# Designing a minibinder for a bacterial AMIN domain-containing protein

Target sequence: MRRLGLSLMAAAMMLATPTLAHRGHGGLTVVVIDPATGGVTVTHRFAAHDVEPALVTVAPDAQPTLDDPAAVSALEAHLDRRFRLEVNGERIDLDHEETDLAGDNIRVDFAGTGTAGGAVRTVRVDLDFFPGVHDDQEQQVNIRAAGVTRTVVFRPGSPAQTVVFTR

Starting binder sequence: SLFRGRPFDGRLPDEAAEEFDELGWQEIMVLQEEPDPEERKRLVKELDDRMEAILERARRERAAQ

The predicted pose of the binder on its target:
């Protein structure tokens, strides 16, 4: 009787656990392409609470917290490896520029250079940052070139996506 | 999905485009953090209205050139 009562109380407490603070897990990536110079910037934004569970896998030799600089460095390298960008079929090599930890957010900036002086015709993006962490993780990608914005959304396991610019 | 950007066609000066993306990020955070569905809808509408105002201002400034 005592063991059955404890099991029922534990099950009832588990069933009553609130989930009021979460509606999904979203991030934003912004790609800016300057056709005149070939300059490219990429900014990834995440909620800190979406990233920290991923640090167990991403930063196995560090503490799983954004307070640990080693974890942040591992995250930066991970994002670089898990993000690919092509402009007009040319792979853009991206280098880390800056990381900003403000409140509940993290922003990680990268930059690279492609061919200057041509119109942007196609942009191909491939990313999969945190497979197996949140099945509902979404990354919205805004791509800007020459005053035109195109938007795509990635989920865990999404294939590469190509957008066409006609201006 | 609770959030989707939409393509828009037009010129935005860099400062306006940065503000537009910042408001889009705030909208993503509202969609995932605000538990009250009516307050969530109200906040999203407010952010959408501000984003639309940026686009309208850009259209007016282009027309005046």
């Amino acid at each position: 009787m005592r063991r059955l009562g404890l099991s029922l109380m534990a099950a009832a407490m588990m069933l009553a656990t609130p989930t009021l603070a979460h509606r999904g897990h979203g991030g934003l990536t912004v790609v800016v392409i300057d056709p005149a110079t070939g300059g490219v910037t990429v900014t990834h934004r995440f909620a800190a609470h979406d990233v920290e569970p991923a640090l167990v896998t991403v930063a196995p030799d560090a503490q799983p917290t954004l307070d640990d600089p080693a974890a942040v460095s591992a995250l930066e390298a991970h994002l670089d490896r898990r993000f690919r960008l092509e402009v007009n079929g040319e792979r853009i090599d991206l280098d880390h520029e800056e990381t900003d930890l403000a409140g509940d957010n993290i922003r990680v900036d990268f930059a690279g250079t492609g061919t200057a002086g041509g119109a942007v015709r196609t942009v191909r993006v491939d990313l999969d940052f945190f497979p197996g962490v949140h099945d509902d993780q979404e990354q919205q990608v805004n791509i800007r070139a020459a005053g035109v914005t195109r938007t795509v959304v990635f989920r865990p396991g999404s294939p590469a996506q190509t957008v066409v610019f006609t201006r | 999905s609770l959030f989707r950007g939409r393509p828009f066609d037009g010129r935005l000066p860099d400062e306006a485009a940065e503000e537009f993306d910042e408001l889009g990020w705030q909208e993503i955070m509202v969609l995932q953090e605000e538990p009250d569905p009516e307050e969530r809808k109200r906040l999203v509408k407010e952010l959408d209205d501000r984003m639309e105002a940026i686009l309208e201002r850009a259209r007016r400034e282009r027309a005046a050139q």

Every structure and outcome here reflects a computer model's view of the interface, and none comes from an experiment.

## Tyrosine at 8, glutamate at 11, alanine at 19

Do tyrosine in place of the binder's Phe8, glutamate in place of Arg11 and alanine in place of Glu19 leave binding intact?

Yes, predicted binding is essentially untouched, so the starting design remains the baseline, the best design so far. In a binder loop, Phe8 rests on the target's Thr149, which tyrosine only grazes. Position 11 stays at the interface's edge, and position 19 makes no lasting contact.

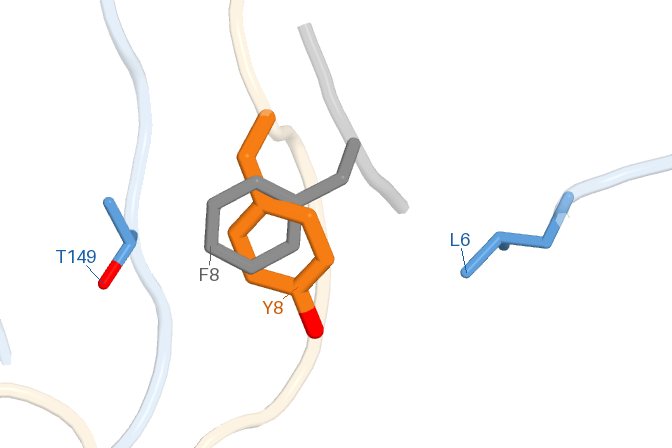
Tyrosine in place of Phe8, old binder overlaid on the new pose, with the old side chain gray, the new orange and target Leu6 and Thr149 blue. In every panel, a dashed line is a polar contact in that particular model; some don't hold up in repeat predictions, and the text doesn't count them.

## Arginine at 8, phenylalanine at 33

With arginine in place of Phe8 and phenylalanine in place of Glu33, does the binder lose or gain affinity?

Neither, by prediction, and the baseline stays. Arg8 hardly reaches the target's Thr149. On the binder's first helix, position 33 trades a hydrogen bond to target His49 for packing against Ala47. Binder Asp9 picks up target Arg150 and Thr151, perhaps offsetting losses elsewhere.

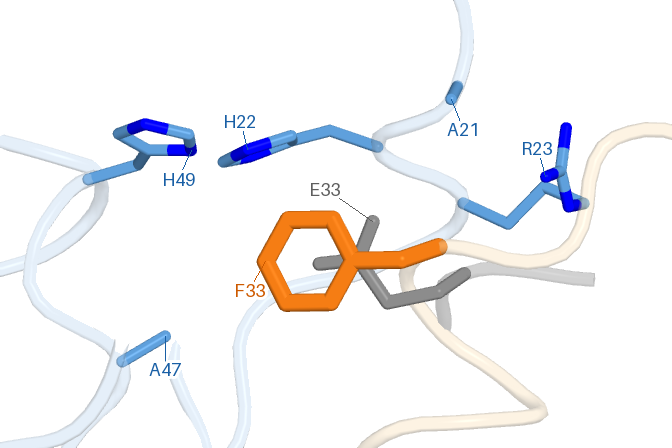
Phenylalanine in place of Glu33, with target Ala47 and His49.

## Aspartate at 18, arginine at 25

What's the binding verdict on aspartate in place of the binder's Glu18 and arginine in place of Trp25?

Very unfavorable: predicted binding is far weaker, and the model cannot place the mutant reliably. Glu18 only brushes the target's Arg144, whereas Trp25, in the first helix, lies against target Gly27, Leu28, Arg45, Phe46 and Asn105, hydrogen-bonding to the last. Losing that ring is the likelier cause, though this pair cannot prove it.

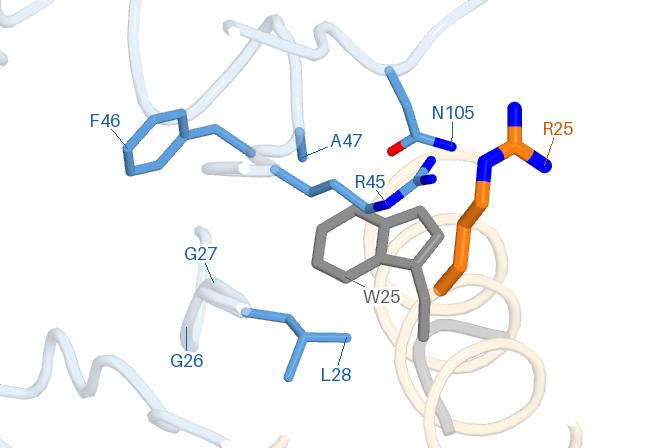
Arginine in place of Trp25, with target Leu28, Arg45, Phe46 and Asn105.

## Serine at 25

What's the likely effect of serine in place of the binder's Trp25?

Likely a large loss in binding, with no trustworthy pose. This substitution isolates the tryptophan. Serine can form hydrogen bonds, but is presumably much too small to cover the target surface around Gly27 and Leu28.

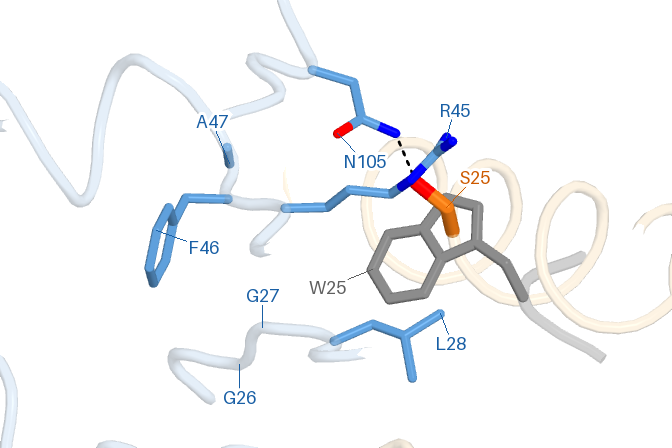
Serine in place of Trp25, with target Gly27, Leu28 and Asn105.

## Asparagine at 8

Is the interaction likely to be reinforced by asparagine in place of the binder's Phe8?

No, it is likely undermined. Asn8 still touches the target's Thr149 and adds a hydrogen bond to the Gly147 backbone. However, binder Phe3 loses its packing on target Gly26 and Glu138, and Trp25 its bond to Asn105. The local gain seems not to repay those losses.

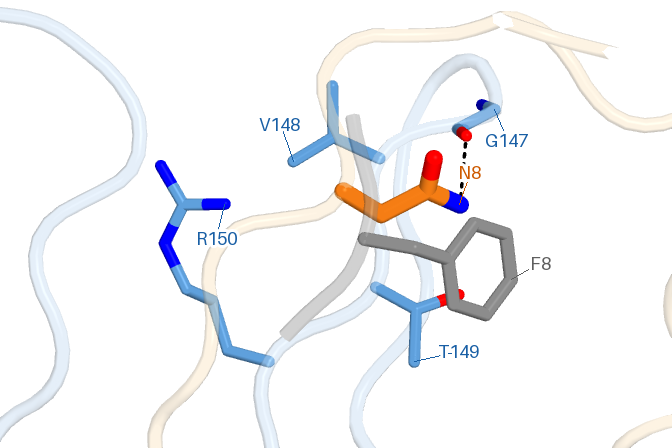
Asparagine in place of Phe8, with target Gly147 and Thr149.

## Arginine at 8, glutamine at 24

With arginine in place of Phe8 and glutamine in place of Gly24, is this a stronger binder, a weaker one or unchanged?

A stronger binder, as modelled, and both substitutions enter the baseline. Arg8 packs against the target's Thr151 rather than Thr149. In the first helix, where glycine made no lasting contact, Gln24 reaches target Asn142, an amide well suited to hydrogen-bonding with it. Binder Asp9 engages target Arg150 and Thr151, and Asp14 forms a salt bridge with Arg144. Arg8 appeared earlier in a neutral pair, which hints at Gln24 without isolating it.

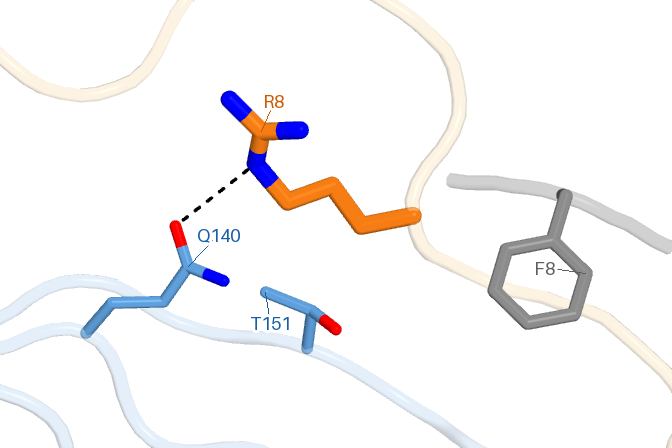
Arginine in place of Phe8, old binder overlaid on the new pose, with target Gln140 and Thr151.

## Aspartate at 25

Does aspartate in place of the binder's Trp25 leave binding intact?

No, it severely impairs predicted binding, and no dependable pose emerges. An attraction to the target's Arg45 might seem possible, but a short carboxylate probably cannot replace the ring's broad packing.

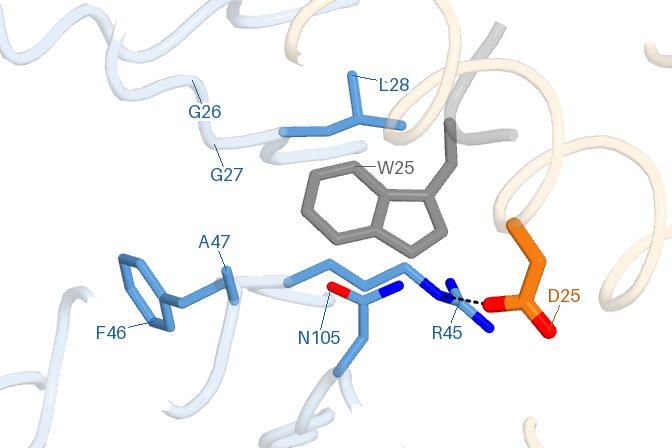
Aspartate in place of Trp25, with target Leu28, Arg45 and Phe46.

## Leucine at 24, tryptophan at 33

Does the binder lose or gain affinity with leucine in place of Gln24 and tryptophan in place of Glu33?

It is predicted to lose affinity. Leu24 packs on the target's Leu28 but cannot hydrogen-bond to Asn142. Trp33 spreads over target Leu20, His22, Ala47 and His49, giving up the bond to His49, and binder Asp14 loses its salt bridge. The added packing apparently fails to compensate, though neither substitution can be blamed alone.

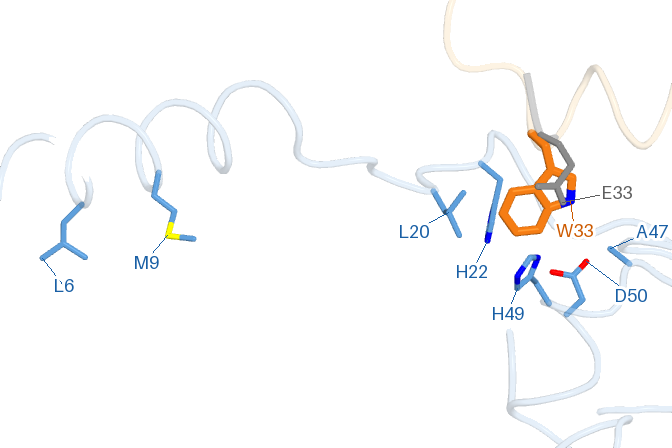
Tryptophan in place of Glu33, with target Leu20, His22, Ala47 and His49.

## Tyrosines at 29 and 32

What's the binding verdict on tyrosine in place of each of the binder's Met29 and Gln32?

Unfavorable: weaker predicted binding. Tyr29 keeps methionine's contact with the target's Ala47 and adds a hydrogen bond to Asp104. Tyr32 bonds to target Arg23 and Glu138 instead of the Gly26 backbone. The binder shifts, and its Leu2 and Asp9 lose contacts, suggesting that two bulky rings on this helix fit only at a cost elsewhere.

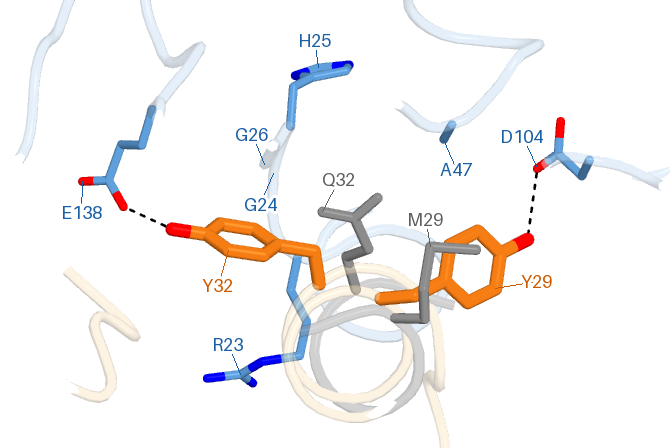
Tyrosines in place of Met29 and Gln32, with target Gly26, Ala47, Asp104 and Glu138.

## Lysine at 17

What's the likely effect of lysine in place of the binder's Ala17?

Likely a steep loss in binding, with the pose left uncertain. Ala17, early in the first helix, sits against the target's Arg144. Lysine plausibly brings both excess bulk and a repelling positive charge to that spot.

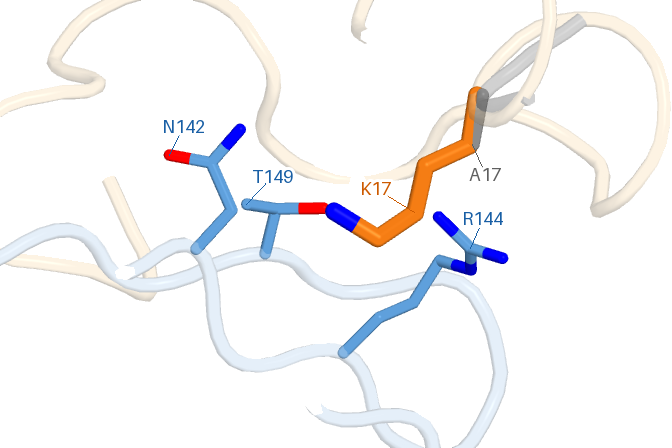
Lysine in place of Ala17, mutant overlaid on the earlier design's pose, with target Asn142, Arg144 and Thr149.

## Arginine at 3, aspartate at 28

Are arginine in place of the binder's Phe3 and aspartate in place of Ile28 likely to reinforce the interaction?

No, they likely undermine it. Phe3, in the opening loop, packs on the target's Glu138 and Val153, while Arg3 finds no steady partner. Helical Ile28 covers target Gly26, but Asp28 merely grazes Leu28. Both positions may need nonpolar surface, although their effects cannot be separated.

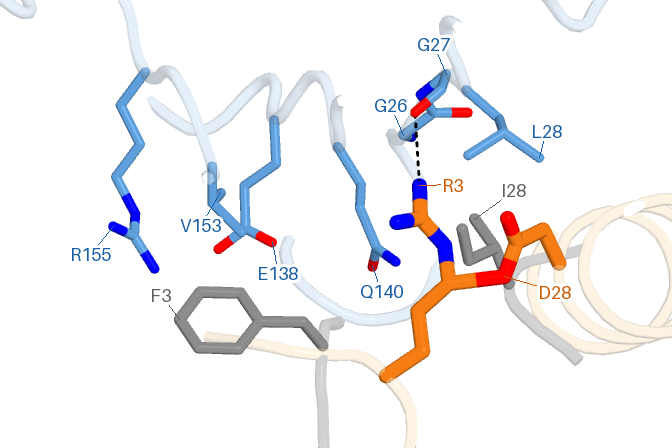
Arginine in place of Phe3 and aspartate in place of Ile28, with target Gly26, Leu28, Glu138 and Val153.

## Serine at 9, lysine at 17, aspartate at 33

Do serine in place of Asp9, lysine in place of Ala17 and aspartate in place of Glu33 make a stronger, weaker or unchanged binder?

A much weaker binder, by prediction. Ser9 lets go of the target's Arg150 and Thr151. Asp33 hydrogen-bonds to target His22 and His49 but approaches the like-charged Asp104. Lys17 still touches target Arg144, while binder Asp14 loses its salt bridge there. Lysine did comparable harm alone, making it the leading suspect.

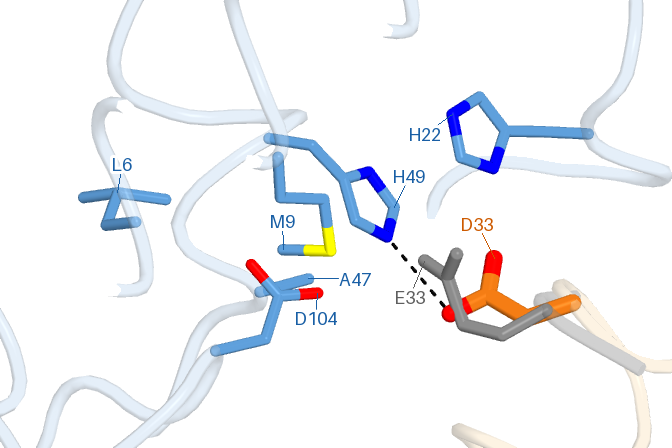
Aspartate in place of Glu33, with target His22, His49 and Asp104.

## Threonine at 9, tyrosine at 10, isoleucine at 11

Do threonine in place of the binder's Asp9, tyrosine in place of Gly10 and isoleucine in place of Arg11 leave binding intact?

Yes, and they improve predicted binding, so all three join the baseline. They lie in the binder's short strand. Thr9 keeps the packing on target Arg150 but drops the bond to Thr151. Tyr10 retains glycine's backbone bond to target Thr149 and adds packing on Thr149 and Thr151, while Ile11 stays peripheral. The pose shifts, and binder Arg6 and Arg8 gain backbone bonds to Thr151. All three new residues favor strands, which may help the chains pair.

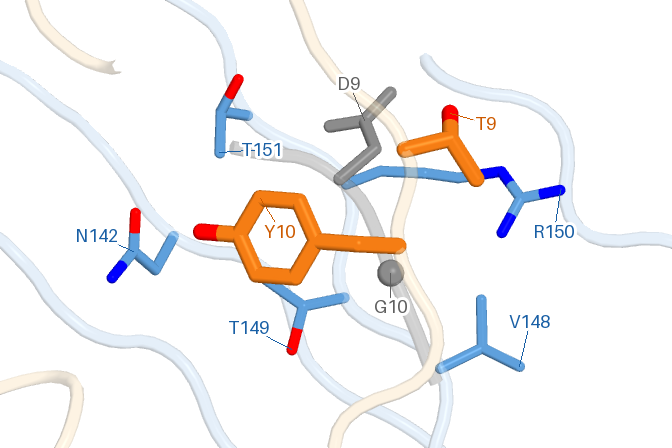
Threonine in place of Asp9 and tyrosine in place of Gly10, with target Thr149, Arg150 and Thr151.

## Threonines at 7 and 10

With threonine in place of each of Pro7 and Tyr10, does the binder lose or gain affinity?

Neither gain nor loss is predicted, and the baseline stands. Pro7 scarcely touches the target's Thr151, whereas Thr7 packs on Val152. Thr10 loses the ring's packing but keeps the backbone bond to target Thr149, suggesting the ring is dispensable here.

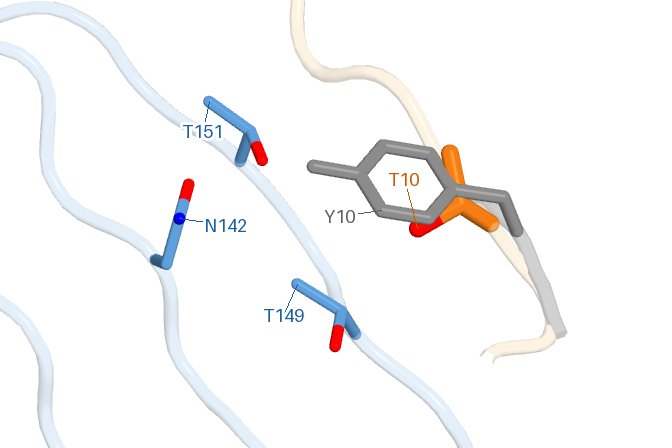
Threonine in place of Tyr10, with target Thr149 and Thr151.

## Glutamate at 14

What's the binding verdict on glutamate in place of the binder's Asp14?

Indifferent: no real change is computed, so Asp14 stays. In the current pose, this residue at the start of the first helix only skims the target's Gly147. Glutamate keeps the charge and makes no lasting contact, so little seems at stake.

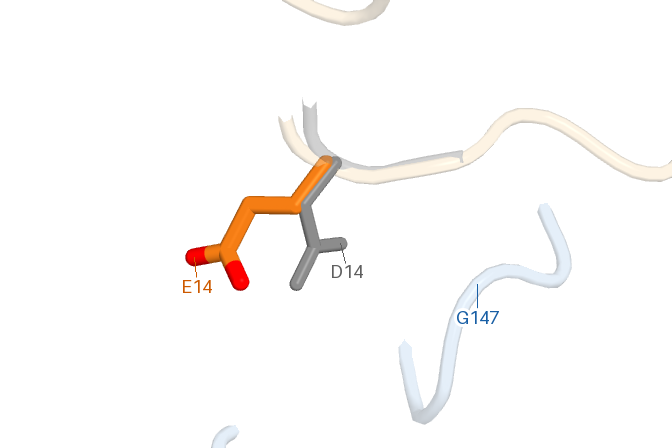
Glutamate in place of Asp14, with target Gly147.

## Valine at 10, glycine at 32

What's the likely effect of valine in place of the binder's Tyr10 and glycine in place of Gln32?

Likely no real change in binding, and neither is kept. Val10 preserves the backbone bond to the target's Thr149 without tyrosine's packing. Gly32 forfeits hydrogen bonds to target Gly26 and Asp50, while binder Met29 gains Asn105. The contacts do not explain why the losses cost so little.

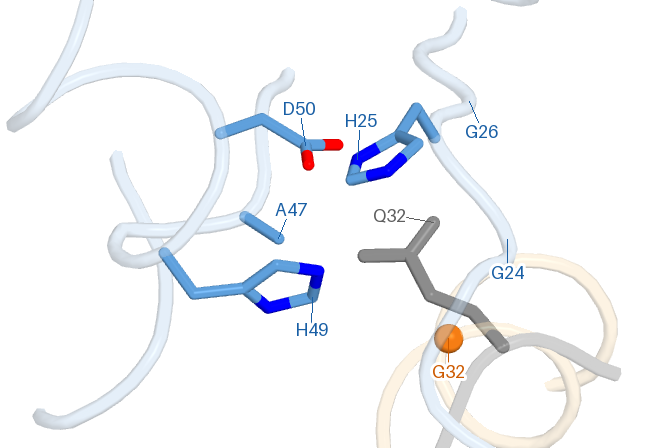
Glycine in place of Gln32, with target Gly26, His49 and Asp50.

## Leucine at 33

Is the interaction likely to be reinforced by leucine in place of the binder's Glu33?

Yes, likely reinforced, and Leu33 enters the baseline. It packs against the target's His49 where glutamate made a hydrogen bond. Binder Phe3 gains target Gln140 and Val153, and Trp25 regains its bond to Asn105, though some contacts with Thr151 go. A medium-sized nonpolar side chain may suit the histidine ring; the larger aromatics brought no gain, but came with other substitutions.

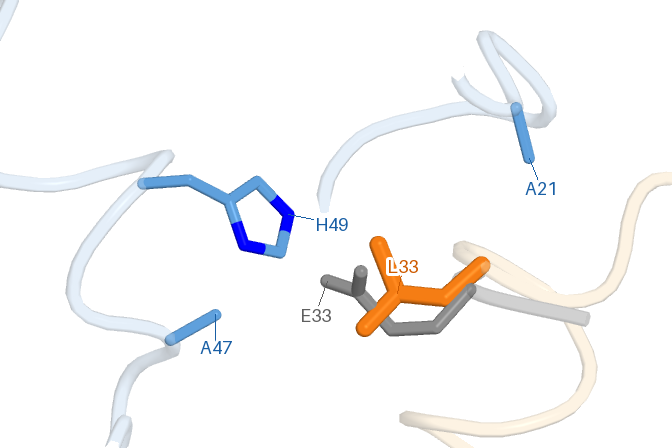
Leucine in place of Glu33, with target Ala47 and His49.

## Arginine at 21, leucines at 25 and 34

Do arginine in place of Asp21, leucine in place of Trp25 and leucine in place of Glu34 give a stronger, weaker or unchanged binder?

A far weaker binder is predicted, with no reliable placement. Asp21, in the first helix, packs on the target's Val30, hydrogen-bonds to Asn142 and forms a salt bridge with Arg144, which arginine would probably repel. Leucine lacks tryptophan's breadth and its hydrogen bond donor. Glu34, in a loop, only brushes target Arg23. Either of the first two substitutions could explain the drop.

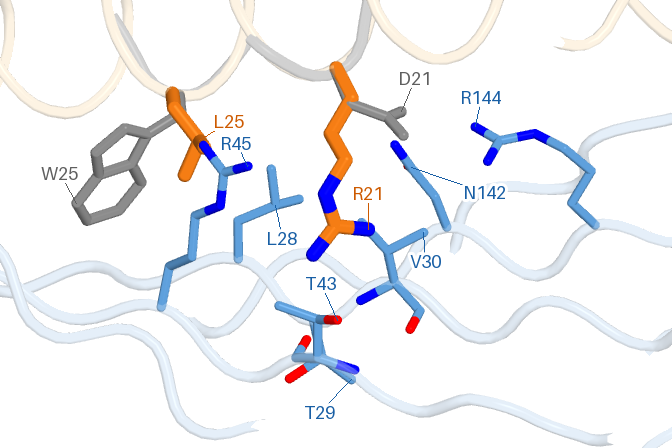
Arginine in place of Asp21 and leucine in place of Trp25, overlaid on the earlier design's pose, with target Leu28, Arg45, Asn142 and Arg144.

## Asparagine at 10

Does asparagine in place of the binder's Tyr10 leave binding intact?

No, it impairs predicted binding. The backbone bond to the target's Thr149 survives, but the packing goes, and binder Phe3 and Asp21 lose target Val153 and Val30, respectively. Threonine and valine also lacked that packing yet were tolerated in paired substitutions, so asparagine's poorer fit to a strand may be the difference.

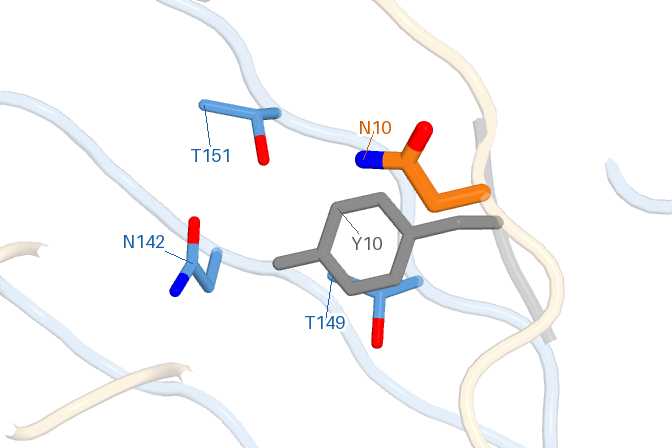
Asparagine in place of Tyr10, with target Thr149 and Thr151.

## The overall best design

The best design carries Arg8, Thr9, Tyr10, Ile11, Gln24 and Leu33. It is predicted to bind far better than the start, with a confidently modelled interface.

Final binder sequence: SLFRGRPRTYILPDEAAEEFDELQWQEIMVLQLEPDPEERKRLVKELDDRMEAILERARRERAAQ

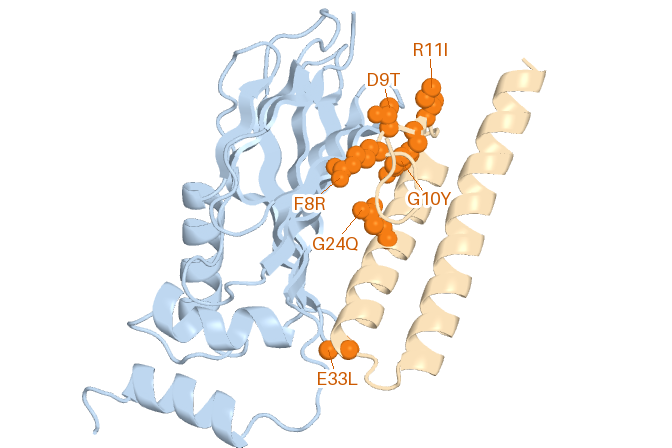
The final complex, with the target pale blue, the binder pale orange and side chains that differ from the start as orange spheres.

## What this target wants from a binder

The predictions favor a helix anchored by Trp25, its ring lying against target Gly27, Leu28, Arg45, Phe46 and Asn105. Along that helix, they favor a small Ala17 and an acidic Asp21 at target Arg144, a polar Gln24 bonding to Gln140 and Asn142, and a nonpolar Leu33 on His49. Binder Glu22 pairs with target Arg45, while Phe3, Ile28 and Met29 supply nonpolar packing, although none of these was tested alone.

They also favor strand-forming residues at binder positions 9 to 11, within a segment whose backbone bonds to target Gly147, Thr149 and Thr151. Position 14 and the side chain at 32 appear more forgiving.

The modelled outcomes argue against replacing Trp25, putting positive charge beside target Arg144, placing asparagine at binder position 8 or 10, or combining tyrosines at 29 and 32. New local contacts repeatedly fail to help when others are lost elsewhere.